The target is a bacterial toxin of the BrnT family, possibly a single domain of it: MFEWDENKNQQNLKKHKISFEEAVEIFDGIVFTAIDERYNYGETREISIGAIQGVVIITVVHTERNGNIRIISARKATPKERRQYYDYLARTT

The starting binder is a nanobody (VHH): QLQLVESGGGLVQAGGSMRLSCAASRNIRFLYVGWHRQAPGKQRELVAKILLSRIDYADSVKGRFTISRDNTKNTVYLQMNSLKVEDTAVYYCAARGPRSEYYYWGQGTQVTVSS

Predicted starting complex, target first:
């Protein structure tokens, strides 16, 4: 139920060492999601913070298209984002 | 860990209506969430499922049952209308991640439709 631009996937892997195939693992677990208000994208984009391989906290930008999750970018979470995620886990678990 | 708790079951006359609720212990927005049922002596069957904007129903309940989700309450509902004796079963809420084959299951709630 995931889609992406394959050229963007390859660019993201080169730049951030994270493929979109790896990044979507976060959606099987607990994710912290907020609306991405950094720009006007002409569509609603969201930022989700979650874990891959149980321990690596990453940040994924995505949107919904026709019932699919479209992956736009993925990178390691910043210290602030990791703090937000752990705070969220404490309230949820 | 994901916990699911069903509620809303009970006894209802044929032709009646009932709403089941499935409260989840965490956010379910990106999960497949579904209702299954098991009548005595029968295999458990999928009734309805929801993921994002996609909804699917078993043929036996189309037009009579409606699945919905309230993400602010981490709750999935099953509105059951025009109930038939054949709808008598234990109804289970189930959820899984979009990539996972592992389902988390609720304890079930009994629905009994009398003629």
């Amino acid at each position: 139920m995931f889609e992406w631009d394959e050229n963007k996937n390859q660019q993201n892997l080169k730049k951030h060492k994270i493929s979109f195939e790896e990044a979507v693992e976060i959606f099987d677990g607990i994710v912290f999601t907020a609306i991405d208000e950094r720009y006007n994208y002409g569509e609603t984009r969201e930022i989700s913070i979650g874990a891959i391989q149980g321990v690596v906290i990453i940040t994924v930008v995505h949107t919904e298209r026709n019932g699919n999750i479209r992956i736009i970018s993925a990178r390691k979470a910043t210290p602030k984002e990791r703090r937000q995620y752990y705070d969220y886990l404490a309230r949820t678990t | 860990q994901l916990q699911l708790v069903e509620s809303g079951g009970g006894l209802v006359q044929a032709g009646g209506s009932m709403r089941l609720s499935c409260a989840a212990s965490r956010n379910i927005r990106f999960l497949y969430v579904g209702w299954h049922r098991q009548a005595p002596g029968k295999q458990r069957e999928l009734v309805a499922k929801i993921l994002l904007s996609r909804i699917d129903y078993a043929d036996s309940v189309k037009g009579r049952f409606t699945i919905s989700r309230d993400n602010t309450k981490n709750t999935v509902y099953l509105q059951m209308n025009s109930l038939k004796v054949e709808d008598t079963a234990v109804y289970y809420c189930a959820a899984r991640g979009p990539r996972s084959e592992y389902y988390y299951w609720g304890q079930g709630t009994q629905v009994t439709v009398s003629s």

Residues are numbered sequentially along each chain, not by an antibody scheme. All structures and binding effects here are computed predictions, not laboratory measurements.

The site combines hydrophobic target residues, including Met1, Phe2, Val24, Phe27, Val31 and Ile69, with the acidic Asp28, Glu46 and Glu64. In the binder's CDR1 loop, Phe30 lies against the patch around target Phe27, and Arg29 forms a salt bridge with target Glu46. CDR2 sits by target Met1, Glu64 and Ile69, while CDR3 covers target Phe2 and the helix from Val24 to Asp28. Each variant alters the working design, the best binder so far, and is compared with it.

## Variant 1

Changing leucine 52 to asparagine and glycine 97 to proline gives a predicted loss. Binder Leu52 rests against target Ile69, whereas asparagine meets target Glu64 instead. Position 97 only grazes target Asp28 either way, but binder Pro98 loses its contact there. Lost hydrophobic packing or a stiffer CDR3 could be responsible.

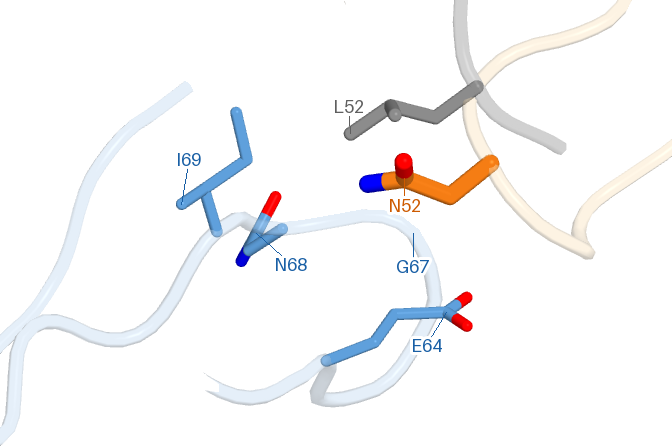
Leucine 52 to asparagine near target Glu64 and Ile69, with the old side chain gray, the new one orange and target residues blue. Only one of the repeated predictions is pictured each time, with dashes for its possible hydrogen bonds; only those that persist from model to model count as bonds in the text.

## Variant 2

With arginine 29 to asparagine and leucine 52 to isoleucine, the binder comes out far behind in the prediction. It cannot be placed reliably on the target. Neutral asparagine cannot keep the salt bridge to target Glu46, a plausible cause, though isoleucine's different branching may also fit target Ile69 poorly.

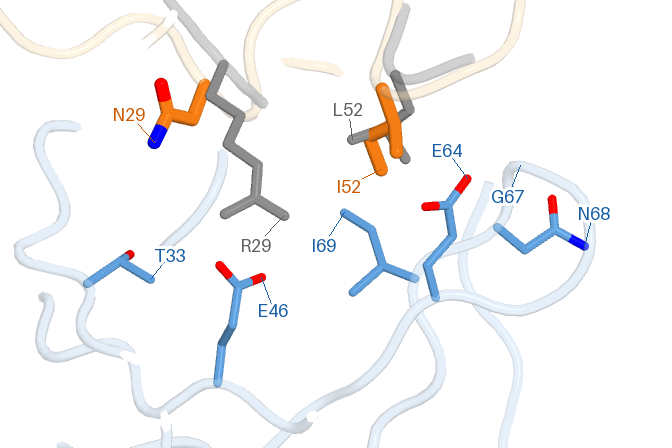
Arginine 29 to asparagine and leucine 52 to isoleucine, with target Glu46 and Ile69.

## Variant 3

Leucine 31 to phenylalanine and leucine 51 to phenylalanine bring a predicted gain, and both enter the working design. Binder Leu31 only brushes target Phe27, while the larger ring lies against target Asp28. At position 51, packing against target Met1 gives way to light contact with target Met1, Gly67 and Ile69. The contacts point toward position 31, but neither change is tested alone.

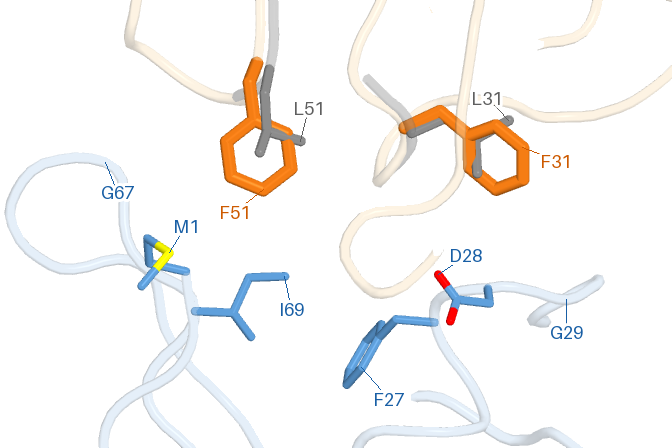
Leucines 31 and 51 to phenylalanine, with target Met1, Phe27, Asp28 and Ile69.

## Variant 4

Proline 98 to serine with glutamine replacing arginine 99 produces a large predicted loss, and no dependable complex emerges. The original pair covers target Phe2 and the helix, with binder Arg99 holding target Asp28 by a backbone hydrogen bond and a salt bridge. Removing proline's rigidity and arginine's charge together may loosen CDR3.

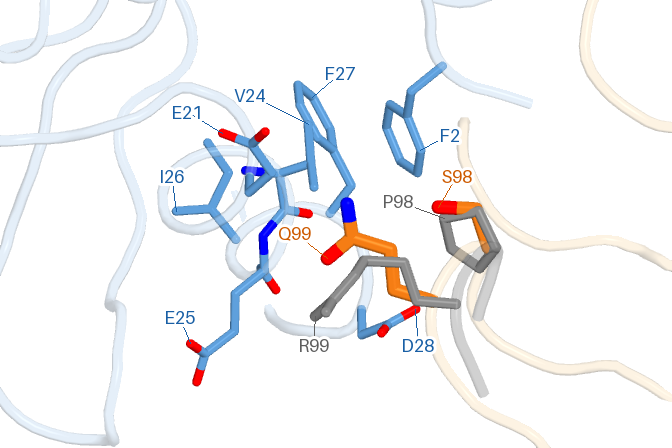
Proline 98 to serine and arginine 99 to glutamine, overlaid on the earlier pose near target Phe2 and Asp28.

## Variant 5

Changing phenylalanine 30 to glutamine and arginine 54 to phenylalanine leaves the variant far behind in the prediction, its placement uncertain. Binder Phe30 normally nestles among target Phe27, Val31, Thr33, His62 and Ile69, a largely nonpolar surface that probably suits an amide poorly. Phenylalanine at 54 also cannot supply arginine's hydrogen bond to the backbone of target Gly67.

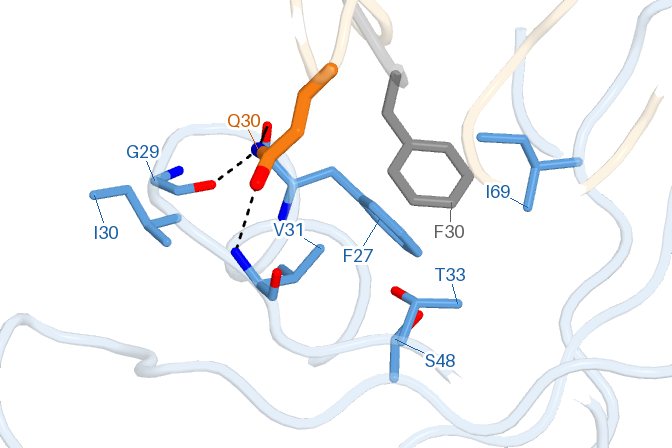
Phenylalanine 30 to glutamine, with target Phe27, Val31, Thr33 and Ile69.

## Variant 6

Phenylalanine 30 to valine and arginine 99 to serine cause a large predicted loss. No trustworthy arrangement is available to inspect. Valine is hydrophobic but probably too short to span target Phe27, Val31 and Ile69, and serine offers little to replace arginine's packing against target Phe2 and Val24.

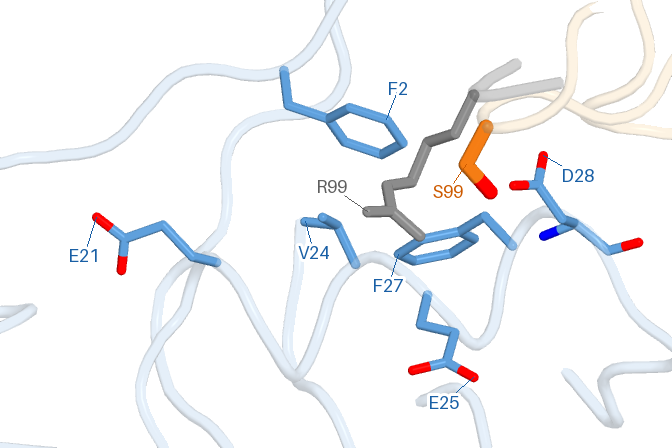
Arginine 99 to serine, overlaid on the earlier pose near target Phe2, Val24 and Asp28.

## Variant 7

The variant carrying tyrosine 32 to glutamate and tyrosine 102 to asparagine comes out ahead in the prediction and becomes the working design. Binder Glu32 settles against target Met1, which tyrosine hardly reaches, and binder Arg54 gains a hydrogen bond to the backbone of target Asn66. Position 102 has no lasting target contact before or after, so any contribution from it is presumably indirect.

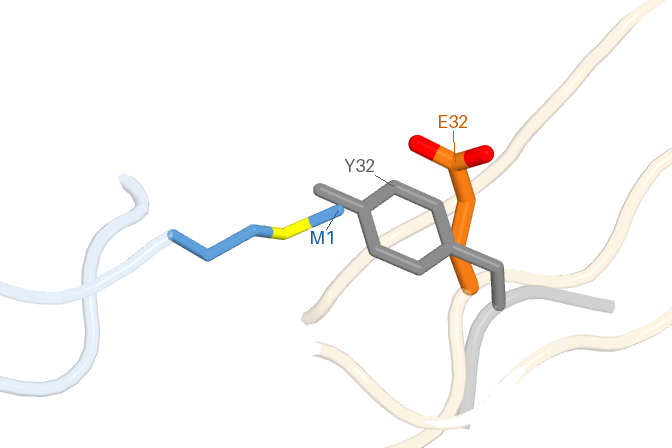
Tyrosine 32 to glutamate beside target Met1.

## Variant 8

Isoleucine 55 to lysine plus proline 98 to serine yields a large predicted loss. Binder Pro98 contacts target Met1, Phe2, Phe27 and Asp28, of which serine keeps only Phe2. Binder Phe31 also leaves target Asp28. The thinner packing may explain the loss, although position 55, off the interface in both forms, could matter too.

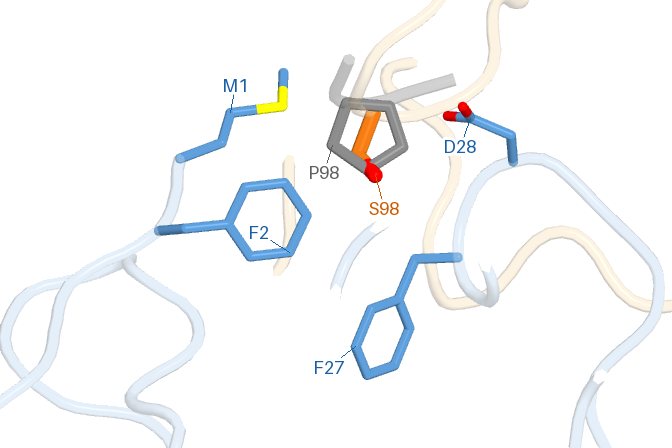
Proline 98 to serine, with target Met1, Phe2, Phe27 and Asp28.

## Variant 9

Asparagine 27 to isoleucine and serine 100 to histidine put the binder behind in the prediction. Both turn marginal contacts into closer ones: isoleucine with target Tyr88, and histidine with target Asp28, including a hydrogen bond. Binder Arg26 and Arg54 also gain hydrogen bonds to the target backbone. However, Arg26 leaves target Ile30, and binder Phe31 and Pro98 leave target Asp28. The additions seem not to repay the displaced packing.

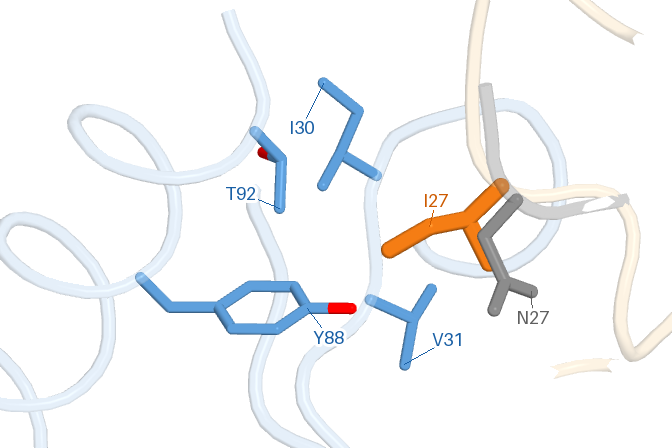
Asparagine 27 to isoleucine, with target Ile30, Val31 and Tyr88.

## Variant 10

For leucine 52 to glutamine and proline 98 to serine, the result is a predicted loss. Glutamine keeps target Glu64 and Ile69 but drops Asn68. Serine keeps target Met1 and Phe2 and makes a backbone hydrogen bond to target Asp28, yet lacks proline's packing against target Phe27 and Asp28. Nonpolar coverage may be worth more here than the added bond.

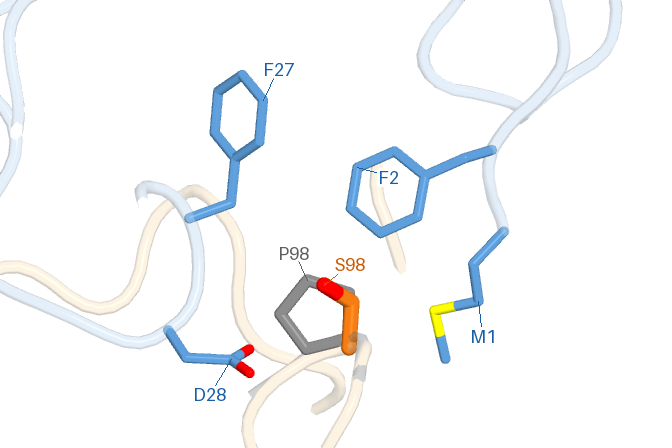
Proline 98 to serine among target Met1, Phe2, Phe27 and Asp28.

## Variant 11

Proline 98 to serine and arginine 99 to glutamine, now on a binder carrying Glu32 and Asn102, come out behind in the prediction. This time the contacts can be read. Serine again trades packing against target Phe27 and Asp28 for a backbone hydrogen bond, while glutamine preserves arginine's contacts except target Glu25. Binder Arg26 gains a hydrogen bond to the target Asp28 backbone, apparently too little to compensate.

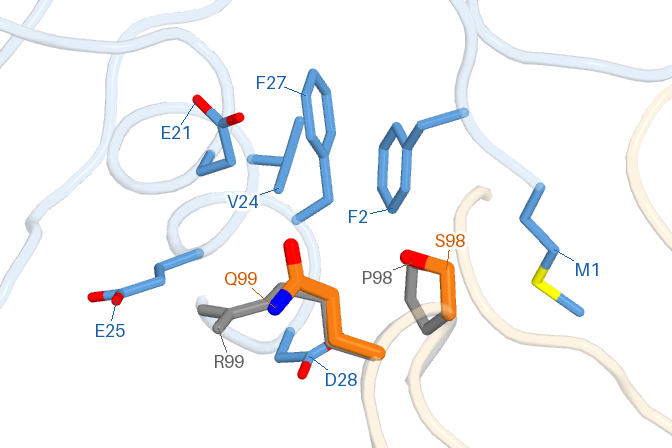
Proline 98 to serine and arginine 99 to glutamine, with target Phe2, Glu25, Phe27 and Asp28.

## Variant 12

Returning phenylalanine 31 to leucine while changing phenylalanine 51 to tyrosine gives a large predicted loss. Leucine gives up target Asp28, and tyrosine only skims target Met1 and Ile69, against which binder Phe51 now sits closely. Binder Glu32 also loses target Met1, and target Asp28 loses both binder Pro98's packing and binder Arg99's backbone hydrogen bond. The phenylalanines may therefore help seat their neighbors.

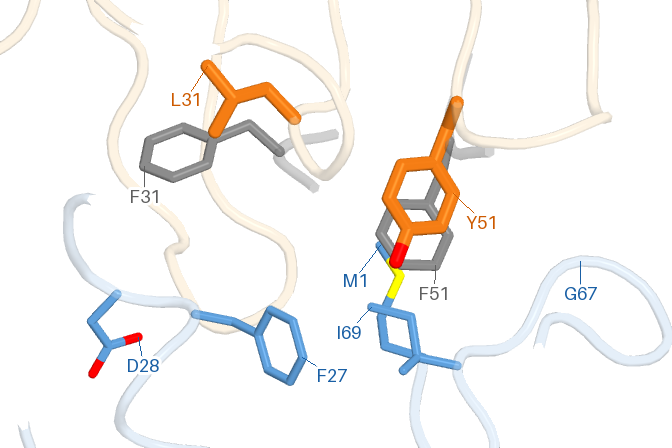
Phenylalanine 31 to leucine and phenylalanine 51 to tyrosine, with target Met1, Asp28 and Ile69.

## Variant 13

With leucine 52 to glycine and arginine 99 to leucine, the variant falls far behind in the prediction. Glycine has no side chain to meet target Glu64, Asn68 and Ile69. Binder Phe51 also loses target Ile69, and binder Glu32 loses target Met1, though binder Asn27 gains a hydrogen bond to target Tyr88. Leucine at 99 keeps most of arginine's contacts, making the gap at 52 the likelier cause.

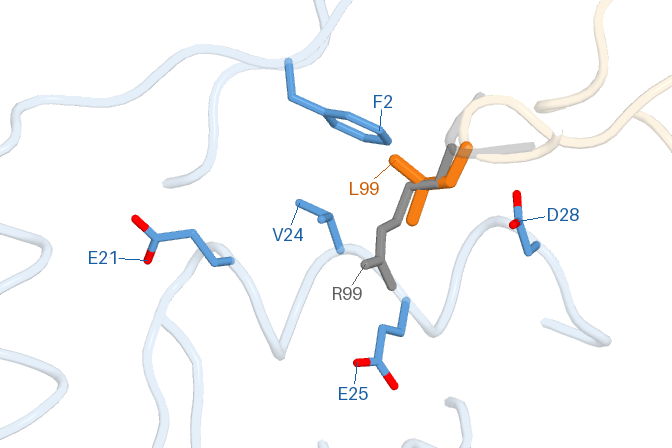
Arginine 99 to leucine, with target Phe2, Val24, Glu25 and Asp28.

## Variant 14

Arginine 99 to threonine and serine 100 to arginine deliver a predicted gain and are carried forward. Threonine lets go of target Glu25 but keeps the packing against target Phe2, Val24 and Asp28. It also retains the backbone hydrogen bond to that aspartate and adds another through its hydroxyl. Binder Arg100 lies against the same residue and forms a salt bridge, where serine makes only glancing contact. Together, a short donor and a positive neighbor appear to suit this carboxylate.

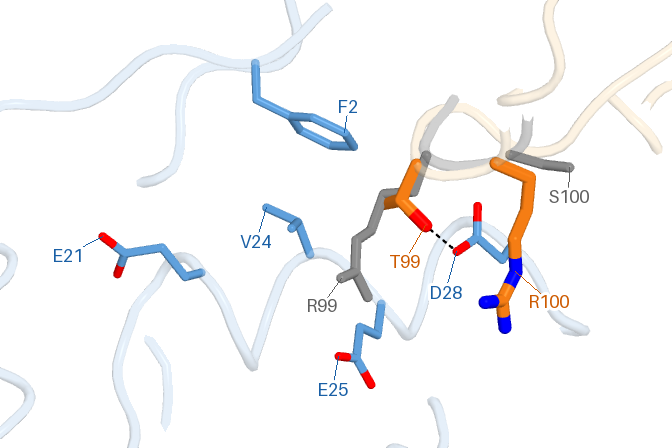
Arginine 99 to threonine and serine 100 to arginine, with target Phe2, Val24 and Asp28.

## Variant 15

Phenylalanine 30 to arginine and arginine 54 to glycine lead to a large predicted loss, with no convincing binding position. A charged side chain is probably unwelcome among target Phe27, Val31 and Ile69. Glycine also removes the side chain that now hydrogen bonds to target Asn68.

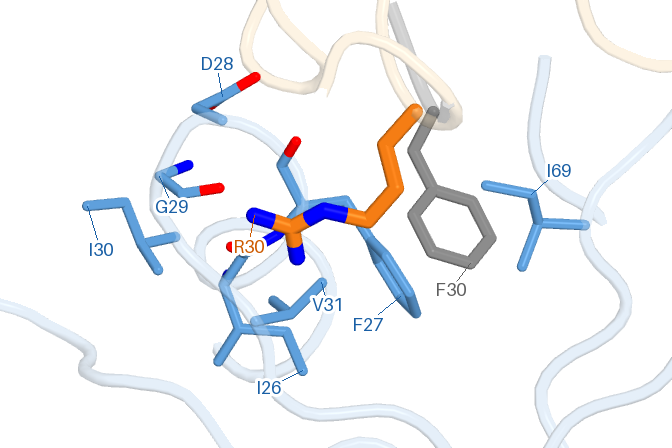
Phenylalanine 30 to arginine, overlaid on the earlier pose near target Phe27, Val31 and Ile69.

## Variant 16

Changing phenylalanine 30 to tyrosine and threonine 99 to histidine puts the variant behind in the prediction. Tyrosine preserves the ring's contacts and adds a hydrogen bond to target Glu46. Histidine keeps the backbone bond to target Asp28 but loses threonine's packing and side-chain bond there, and binder Arg100 loses its salt bridge. That weakened network is a likely cause, while tyrosine's own effect remains unresolved.

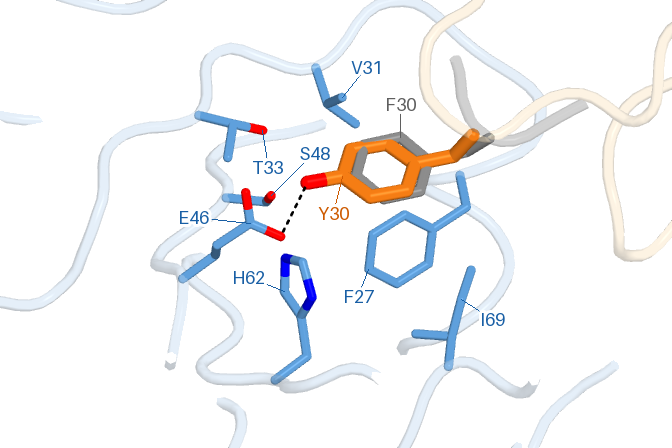
Phenylalanine 30 to tyrosine, with target Phe27, Val31, Glu46, His62 and Ile69.

## Variant 17

Glycine 97 to alanine with threonine 99 to asparagine registers a predicted loss. Alanine presses closer to target Asp28, while binder Phe31 and Pro98 lose contact with it. Asparagine bonds to the backbones of target Val24 and Asp28, giving up threonine's packing against the valine. New contacts from binder Arg26, Phe30 and Pro98 elsewhere seem not to offset this rearrangement.

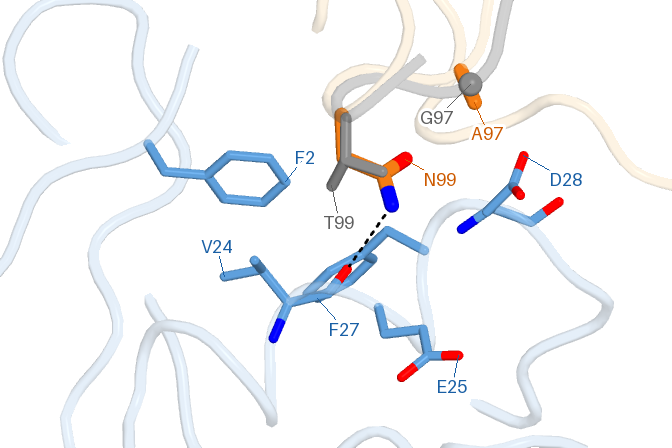
Glycine 97 to alanine and threonine 99 to asparagine, with target Phe2, Val24 and Asp28.

## Variant 18

Serine 53 to tyrosine and arginine 54 to histidine come out far behind in the prediction. Serine hydrogen bonds to target Glu64 through both backbone and side chain, whereas tyrosine merely leans against target Glu64 and Gly67. Histidine keeps the bond to target Asn68 and adds contacts with target Met1 and Gly67. Meanwhile binder Glu32, Phe51 and Leu52 lose target Met1, Ile69 and Glu64 respectively, suggesting that the new rings unseat CDR2.

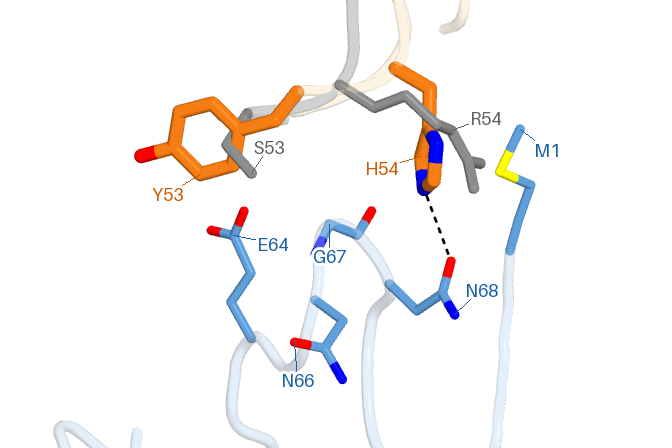
Serine 53 to tyrosine and arginine 54 to histidine, with target Met1, Glu64, Gly67 and Asn68.

## The resulting design

The best design overall is variant 14, far ahead of the start in the prediction: QLQLVESGGGLVQAGGSMRLSCAASRNIRFFEVGWHRQAPGKQRELVAKIFLSRIDYADSVKGRFTISRDNTKNTVYLQMNSLKVEDTAVYYCAARGPTRENYYWGQGTQVTVSS

It carries Phe31 and Phe51 from variant 3, Glu32 and Asn102 from variant 7, and its own Thr99 and Arg100.

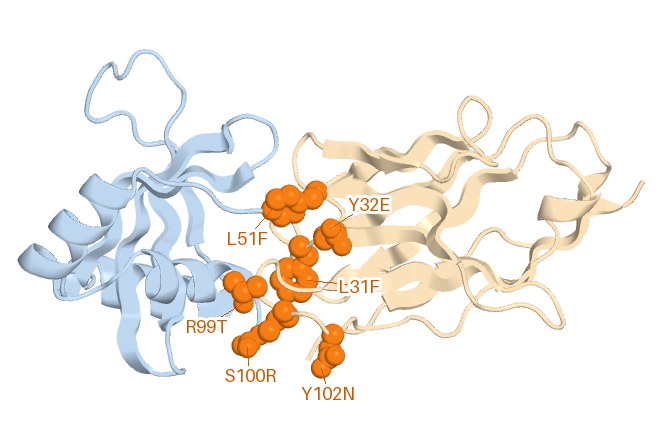
The whole final complex, with the target pale blue, the binder pale orange and side chains that differ from the start as orange spheres.

## What this target wants

The predictions favor nonpolar coverage of the target's hydrophobic surface: an aromatic ring at binder position 30 against target Phe27, Val31 and Ile69, phenylalanine at 51 and leucine at 52 around target Ile69, and proline at 98 over target Phe2 and Phe27. Binder Glu32 adds contact with target Met1.

They also favor partners for the target's acids. Target Asp28 is best served by a ring at binder position 31, a small hydrogen-bond donor at 99 and a positive side chain at 100. Binder Arg29 pairs with target Glu46 and the compact binder Ser53 with target Glu64, while binder Arg26 and Arg54 hydrogen bond to target Gly29 and Asn68.

Because changes come in pairs, these preferences remain inferences. The predictions favor avoiding small or nonaromatic polar residues at 30, glycine or amides at 52, bulk at 53 and serine at 98, along with new contacts that come at the expense of packing around target Asp28.